Researcher: The target is a barstar (barnase inhibitor) domain-containing protein from Actinomycetes. Its site mixes a strand edge, whose backbone needs hydrogen-bond partners, with exposed hydrophobic side chains and charged groups. How does a 93-residue minibinder satisfy them together?

Target: MINLQVRHESGTVLAGSGHGVAWDESLAEIDRSQFPMLAGVCPFADTVFNTWQLPMLVEELDRLPAARGGPWVDAVRALCRTAEEGSHRYVWFVGD

Starting binder: MKVLENKKIKIKDKEYEVLYIDLEEKDEKDGWRTFLVVIKDGDKIYGLIFQINPEGLFVFNPPKDESYIINLPKFYDEDIKIFVDFLKKYINQ

In silico complex, binder last:
């Protein structure tokens, strides 16, 4: 299960979600030519997006097939908005 | 793995020793490549793993070691482009 967070550049966790990403069902084998950001999410390492990558990430979520989606999709959108509300914030996909 | 470049880079008013490493993990279908950028700040050494393609799109995987996390945010969005631009030029030459 990949956990979702917004972190400040200091490492402080500013926000999280009760919904995680089940990589095997949601992101495994996704076509990277169509989903360059999401396909890079690693289940065994952290994957970090800065604020100028977030518009592309959100656009990919808008195109994600419903079968791959879930509550985590809206959670990522909300965390992206939280990251954009302040400076030096990052969206973290925290792998195991 | 192949060492690409070892150079001193000034970011704002501070100089860092930076080592670029090609991990030689190629996705031949999509052109994505994986690099390790090692940054030395005095006695502290940090590693940043970049997944990057020829257009300069990137995804970035910091290691789990908490010591590097504290120093990664010193690379504001503007500063992180220094590493992306170098890697992009390398994969397009």

Modeller: All structures and binding effects here are computed, not measured. Binder strand 5 pairs with the target strand containing V48, while helix 1 and nearby loops touch the surrounding surface. The starting binder is our baseline, and edits carry forward only when a mutant improves on the baseline.

Researcher: What happens with binder edits F58Q and K64T?

Modeller: Predicted binding is greatly reduced. Binder F58, on strand 5, rests against target W52 and Q53, while loop residue K64 forms a salt bridge with target D46. The mutant cannot be placed reliably, and either lost ring surface or lost charge could be responsible.

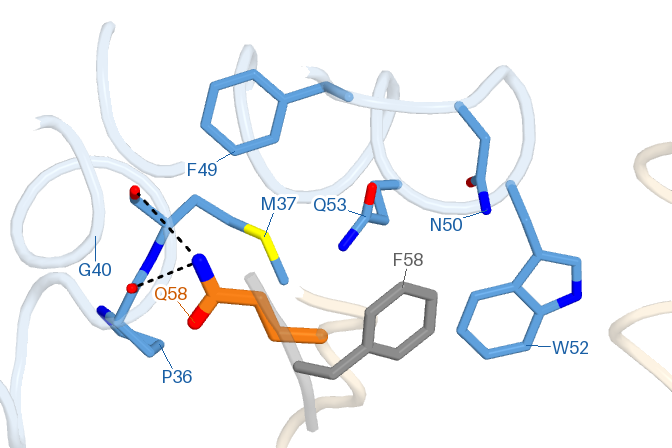
F58Q near target W52 and Q53, with the old side chain gray, the new one orange and target residues blue. Here and below, any dashes link polar atoms that lie close in one sampled model; the text counts only contacts that most of the models share.

Researcher: And W32N with F60I?

Modeller: The modelled interface deteriorates sharply, leaving no dependable arrangement. Binder loop residue W32 originally covers target R32 and P36, and strand residue F60 meets target V48 through both backbone and side chain. Asparagine offers far less surface than tryptophan, but neither edit is isolated.

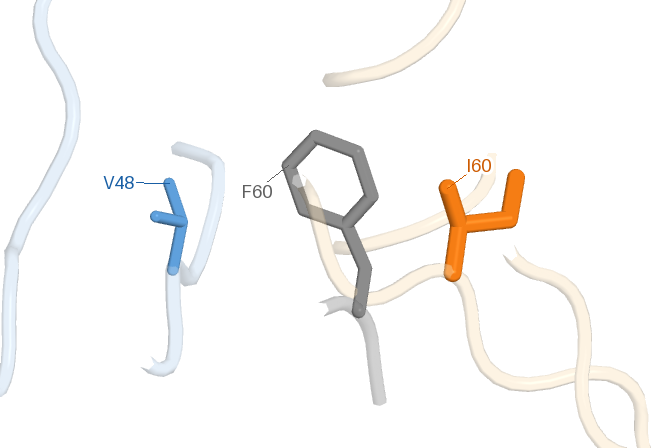
F60I, overlaid on the baseline pose, beside target V48.

Researcher: What about F58L with F75V?

Modeller: This pair is expected to reduce affinity greatly, and the binding geometry becomes uncertain. Binder loop residue F75 only grazes target Y90, so suspicion falls on position 58, where hydrophobicity alone may not replace a flat ring against target W52 and Q53.

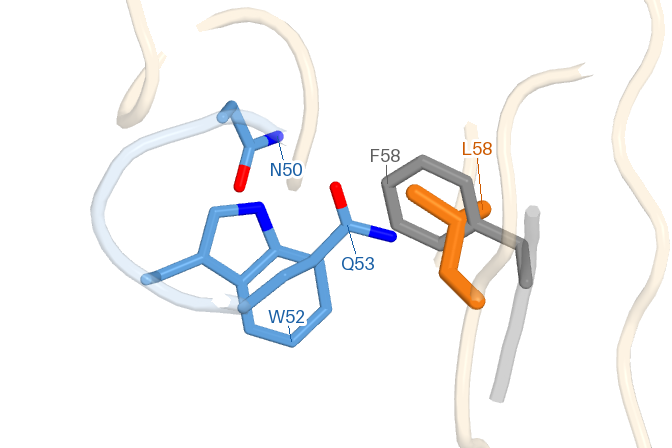
F58L with target N50, W52 and Q53.

Researcher: How do P62N and Y76K fare?

Modeller: Predicted binding drops steeply, with no trustworthy complex. Binder P62, on strand 5, contacts target D46, V48 and W92, while Y76 on helix 1 hydrogen-bonds to target E9 and touches target H88. Both edits exchange rings for more polar chains, possibly sacrificing packing.

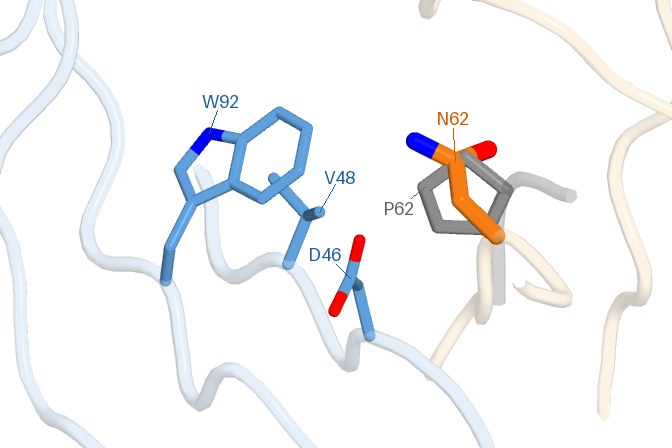
P62N with target D46, V48 and W92.

Researcher: What does D77E do?

Modeller: The modelled interface deteriorates severely. From helix 1, binder D77 hydrogen-bonds to target N50 and T51. Glutamate keeps the charge, but its extra methylene may misplace the carboxylate. The mutant's placement is too uncertain to confirm that.

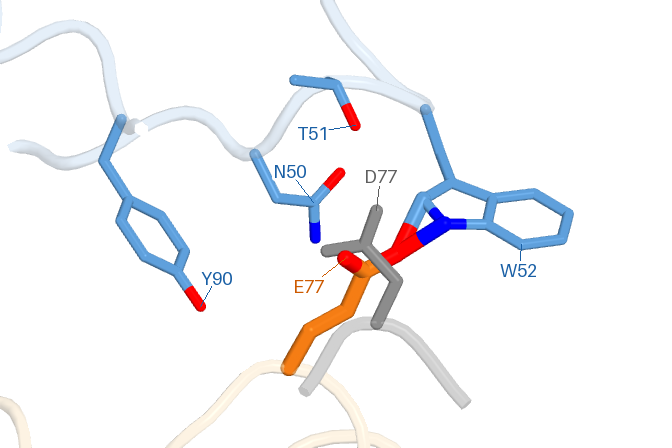
D77E among target N50, T51, W52 and Y90.

Researcher: And P62I?

Modeller: Predicted binding is greatly improved, and this mutant becomes the baseline. Proline has no backbone NH to donate. Isoleucine does, and it forms a backbone hydrogen bond with target D46 while retaining contact with target V48 and W92. Extended strand pairing probably explains the gain. Binder N61 also switches a hydrogen bond from the backbone of target D46 to that of target G40, and binder L72 settles against target Y90 and W92.

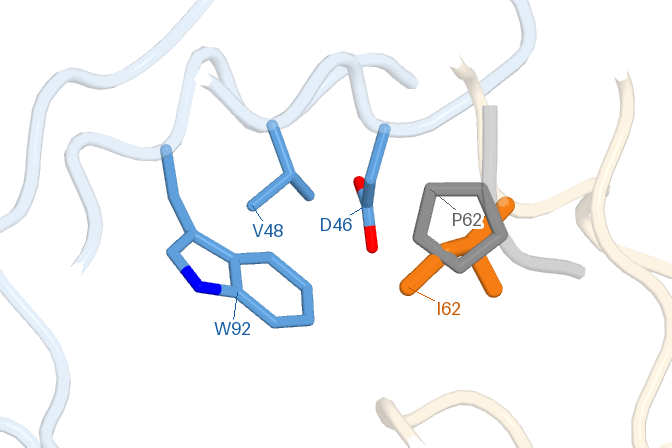
P62I with target D46, V48 and W92.

Researcher: What about N61Y, next door?

Modeller: It is expected to reduce affinity substantially. Binder N61 bridges target G40 and T47 through hydrogen bonds. Tyrosine probably cannot reproduce that compact amide's geometry, and no credible binding mode emerges.

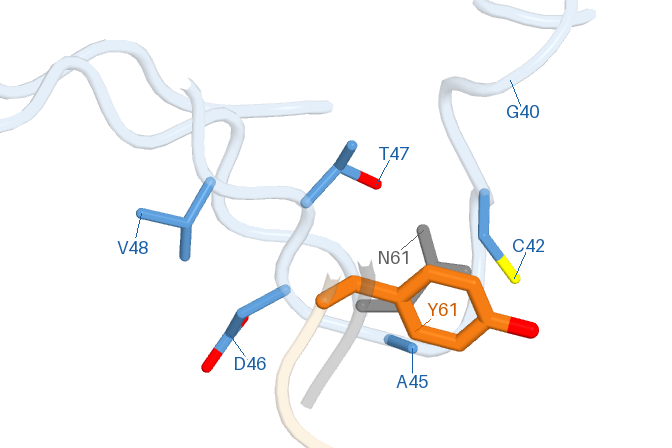
N61Y near target G40, D46 and T47.

Researcher: How does D77F compare with the baseline?

Modeller: Predicted binding is reduced. Phenylalanine still lies against target N50 and W52, but cannot make the hydrogen bonds that aspartate now forms with target T51 and Y90. Binder L72 also loses target Y90. Packing apparently does not compensate for those polar contacts.

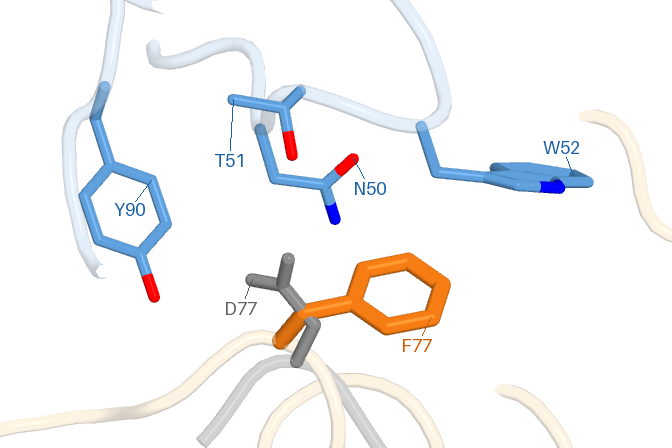
D77F among target N50, T51, W52 and Y90.

Researcher: And N61G with N71M?

Modeller: The modelled interface deteriorates. Glycine removes the hydrogen bonds to target G40 and T47, while binder loop position 71 only skims target S10 and G11 with either side chain. Binder L72 also leaves target W92. The missing amide at 61 is the likelier cause, though the edits come together.

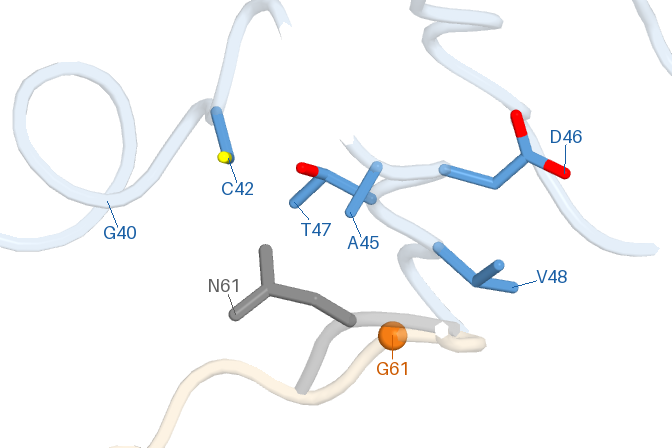
N61G near target G40, D46 and T47.

Researcher: What follows from L57F with F58L?

Modeller: Predicted binding is much reduced, and the binder's position is unresolved. In the baseline, strand residue L57 nestles against target P36 and M56, and F58 against target Q53. Swapping them preserves composition, which suggests that shape at each position matters.

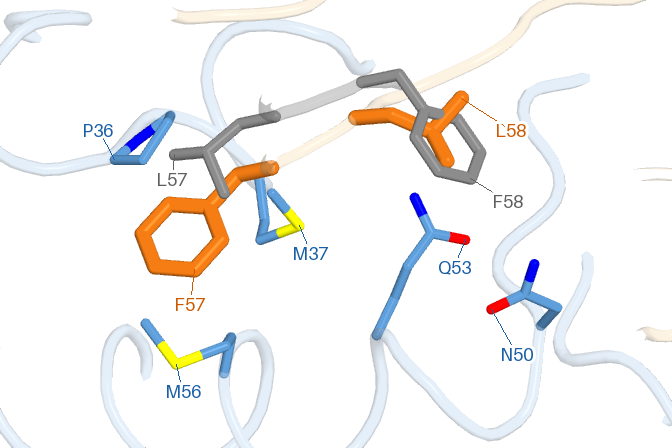
L57F and F58L with target P36, Q53 and M56.

Researcher: What about I62Y with K74Q?

Modeller: The modelled interface deteriorates markedly. Tyrosine keeps the backbone bond to target D46 and contact with target V48, but loses target W92. Binder loop position 74 largely lets go of target E9. Backbone pairing alone appears insufficient, although either edit could contribute.

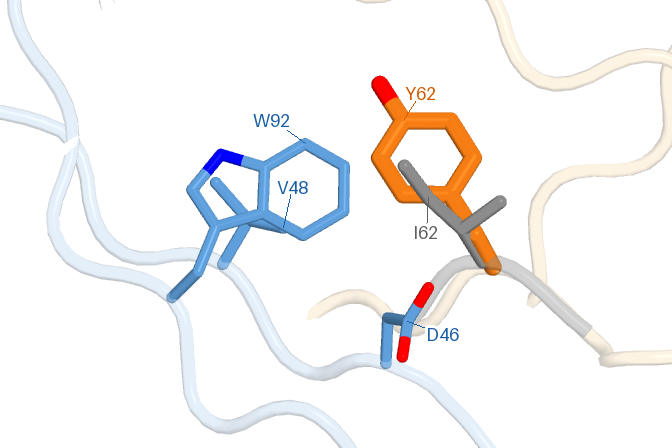
I62Y with target D46, V48 and W92.

Researcher: And F58I with I62V?

Modeller: Together they are expected to reduce affinity. Both backbone hydrogen bonds survive, but the smaller side chains no longer pack against target Q53 from position 58, or target V48 and W92 from 62. Binder V59 also loses target F49. The strand seems to stay aligned while fitting more loosely.

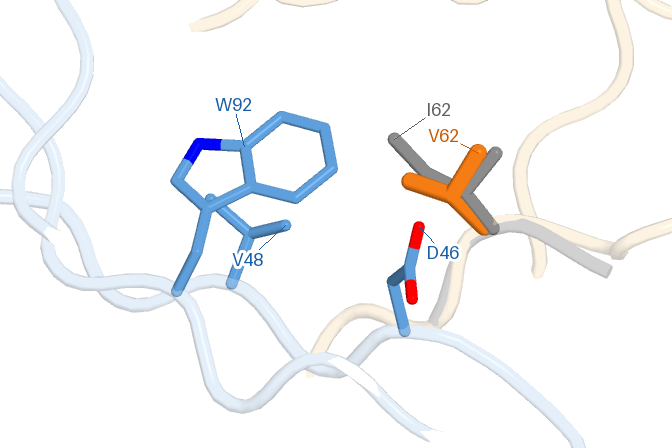
I62V with target D46, V48 and W92.

Researcher: How do V59Y and N61T fare?

Modeller: Predicted binding falls sharply, with no reliable docking arrangement. Binder V59 tucks among target M37, G40 and F49, where tyrosine may be too large. Threonine may also fail to span target G40 and T47 as asparagine does.

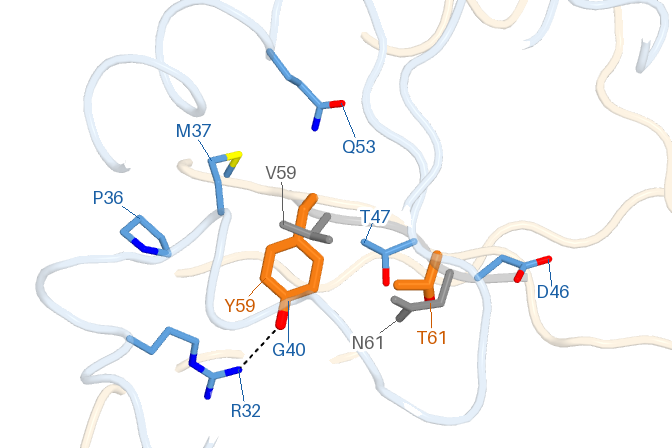
V59Y and N61T near target M37, G40 and T47.

Researcher: What does K29N do?

Modeller: It reduces predicted binding. This binder loop lysine only brushes target D31, and asparagine makes no lasting contact. Lost charge attraction could contribute, but the local contacts explain neither the result nor why binder L72 leaves target Y90 and W92.

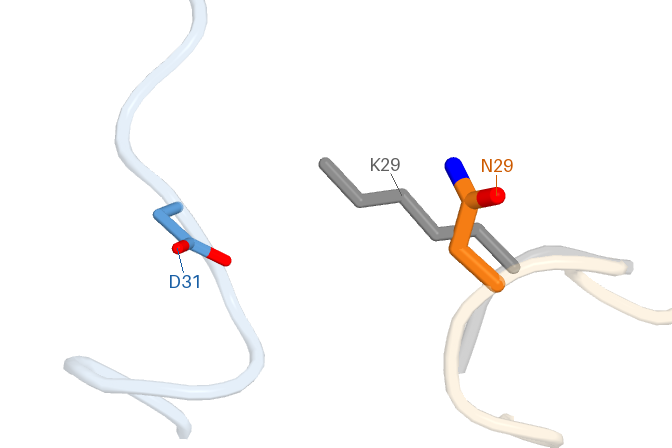
K29N beside target D31.

Researcher: And D30T with F60Y?

Modeller: Predicted binding is essentially unchanged, so the baseline stays. Threonine removes a negative loop charge near target D31 and touches target R32 and S33. Tyrosine meets target V48 as phenylalanine does. Binder L72 loses target Y90 and W92, so gains and losses may cancel.

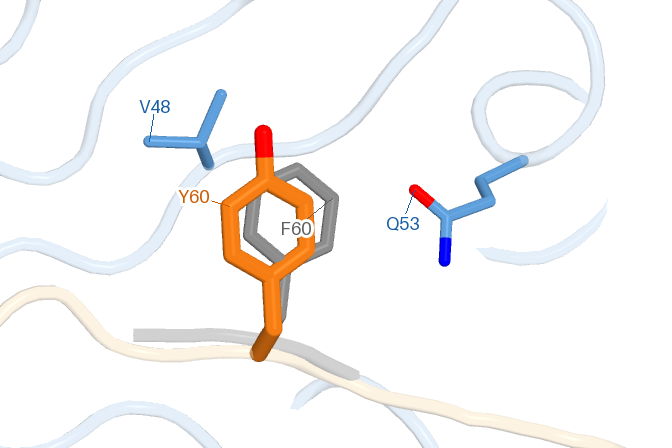
F60Y with target V48 and Q53.

Researcher: What about F60V with F75H?

Modeller: This pair is expected to enhance affinity greatly, and both edits are kept. Valine preserves the backbone bond to target V48 but gives up side-chain packing there, and binder L72 now reaches that residue. Binder N71 gains a hydrogen bond to the backbone of target S10, and binder Y76 meets target Y90, while H75 only grazes target E9. A smaller, strand-favoring residue at 60 may let the neighboring loop close in, but neither edit can take sole credit.

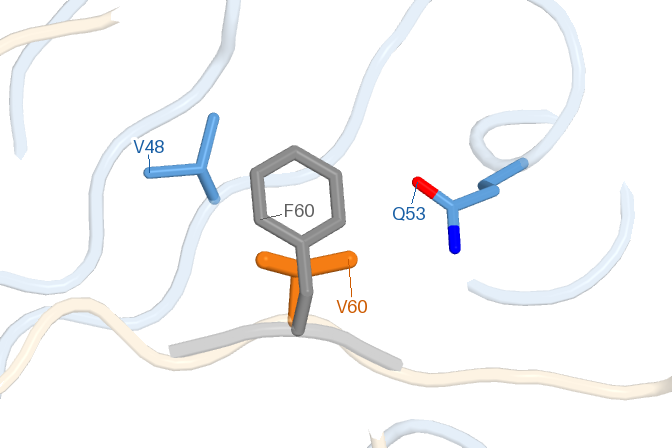
F60V with target V48 and Q53.

Researcher: Which design comes out best overall?

Modeller: The one carrying F60V, P62I and F75H. Its interface is confidently modelled, and predicted binding is greatly improved over the start.

Its sequence: MKVLENKKIKIKDKEYEVLYIDLEEKDEKDGWRTFLVVIKDGDKIYGLIFQINPEGLFVVNIPKDESYIINLPKHYDEDIKIFVDFLKKYINQ

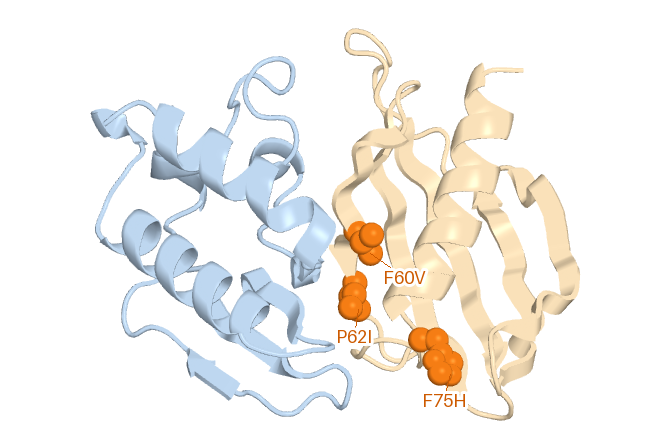
The final complex, with the target pale blue, the binder pale orange, and the side chains from F60V, P62I and F75H as orange spheres.

Researcher: So what does this target want from a binder?

Modeller: The predictions favor a strand whose backbone pairs with target V48 and D46 from binder positions 60 and 62. Position 62 does best with isoleucine, which supplies both an NH and hydrophobic reach to target V48 and W92. Along that binder strand, they favor leucine at 57, phenylalanine at 58, valine at 59, a hydrogen-bonding asparagine at 61, and valine at 60 alongside loop residue H75.

Around the strand, the best model keeps a short carboxylate at binder 77 for target N50 and Y90, L72 against the target's hydrophobic patch, W32 over target P36, and K64 paired with target D46. Many of these preferences rest on paired edits or contacts alone. The predictions argue against proline at 62, tyrosine at 61, glutamate or phenylalanine at 77, asparagine at 29, and probably against losing the ring at 58.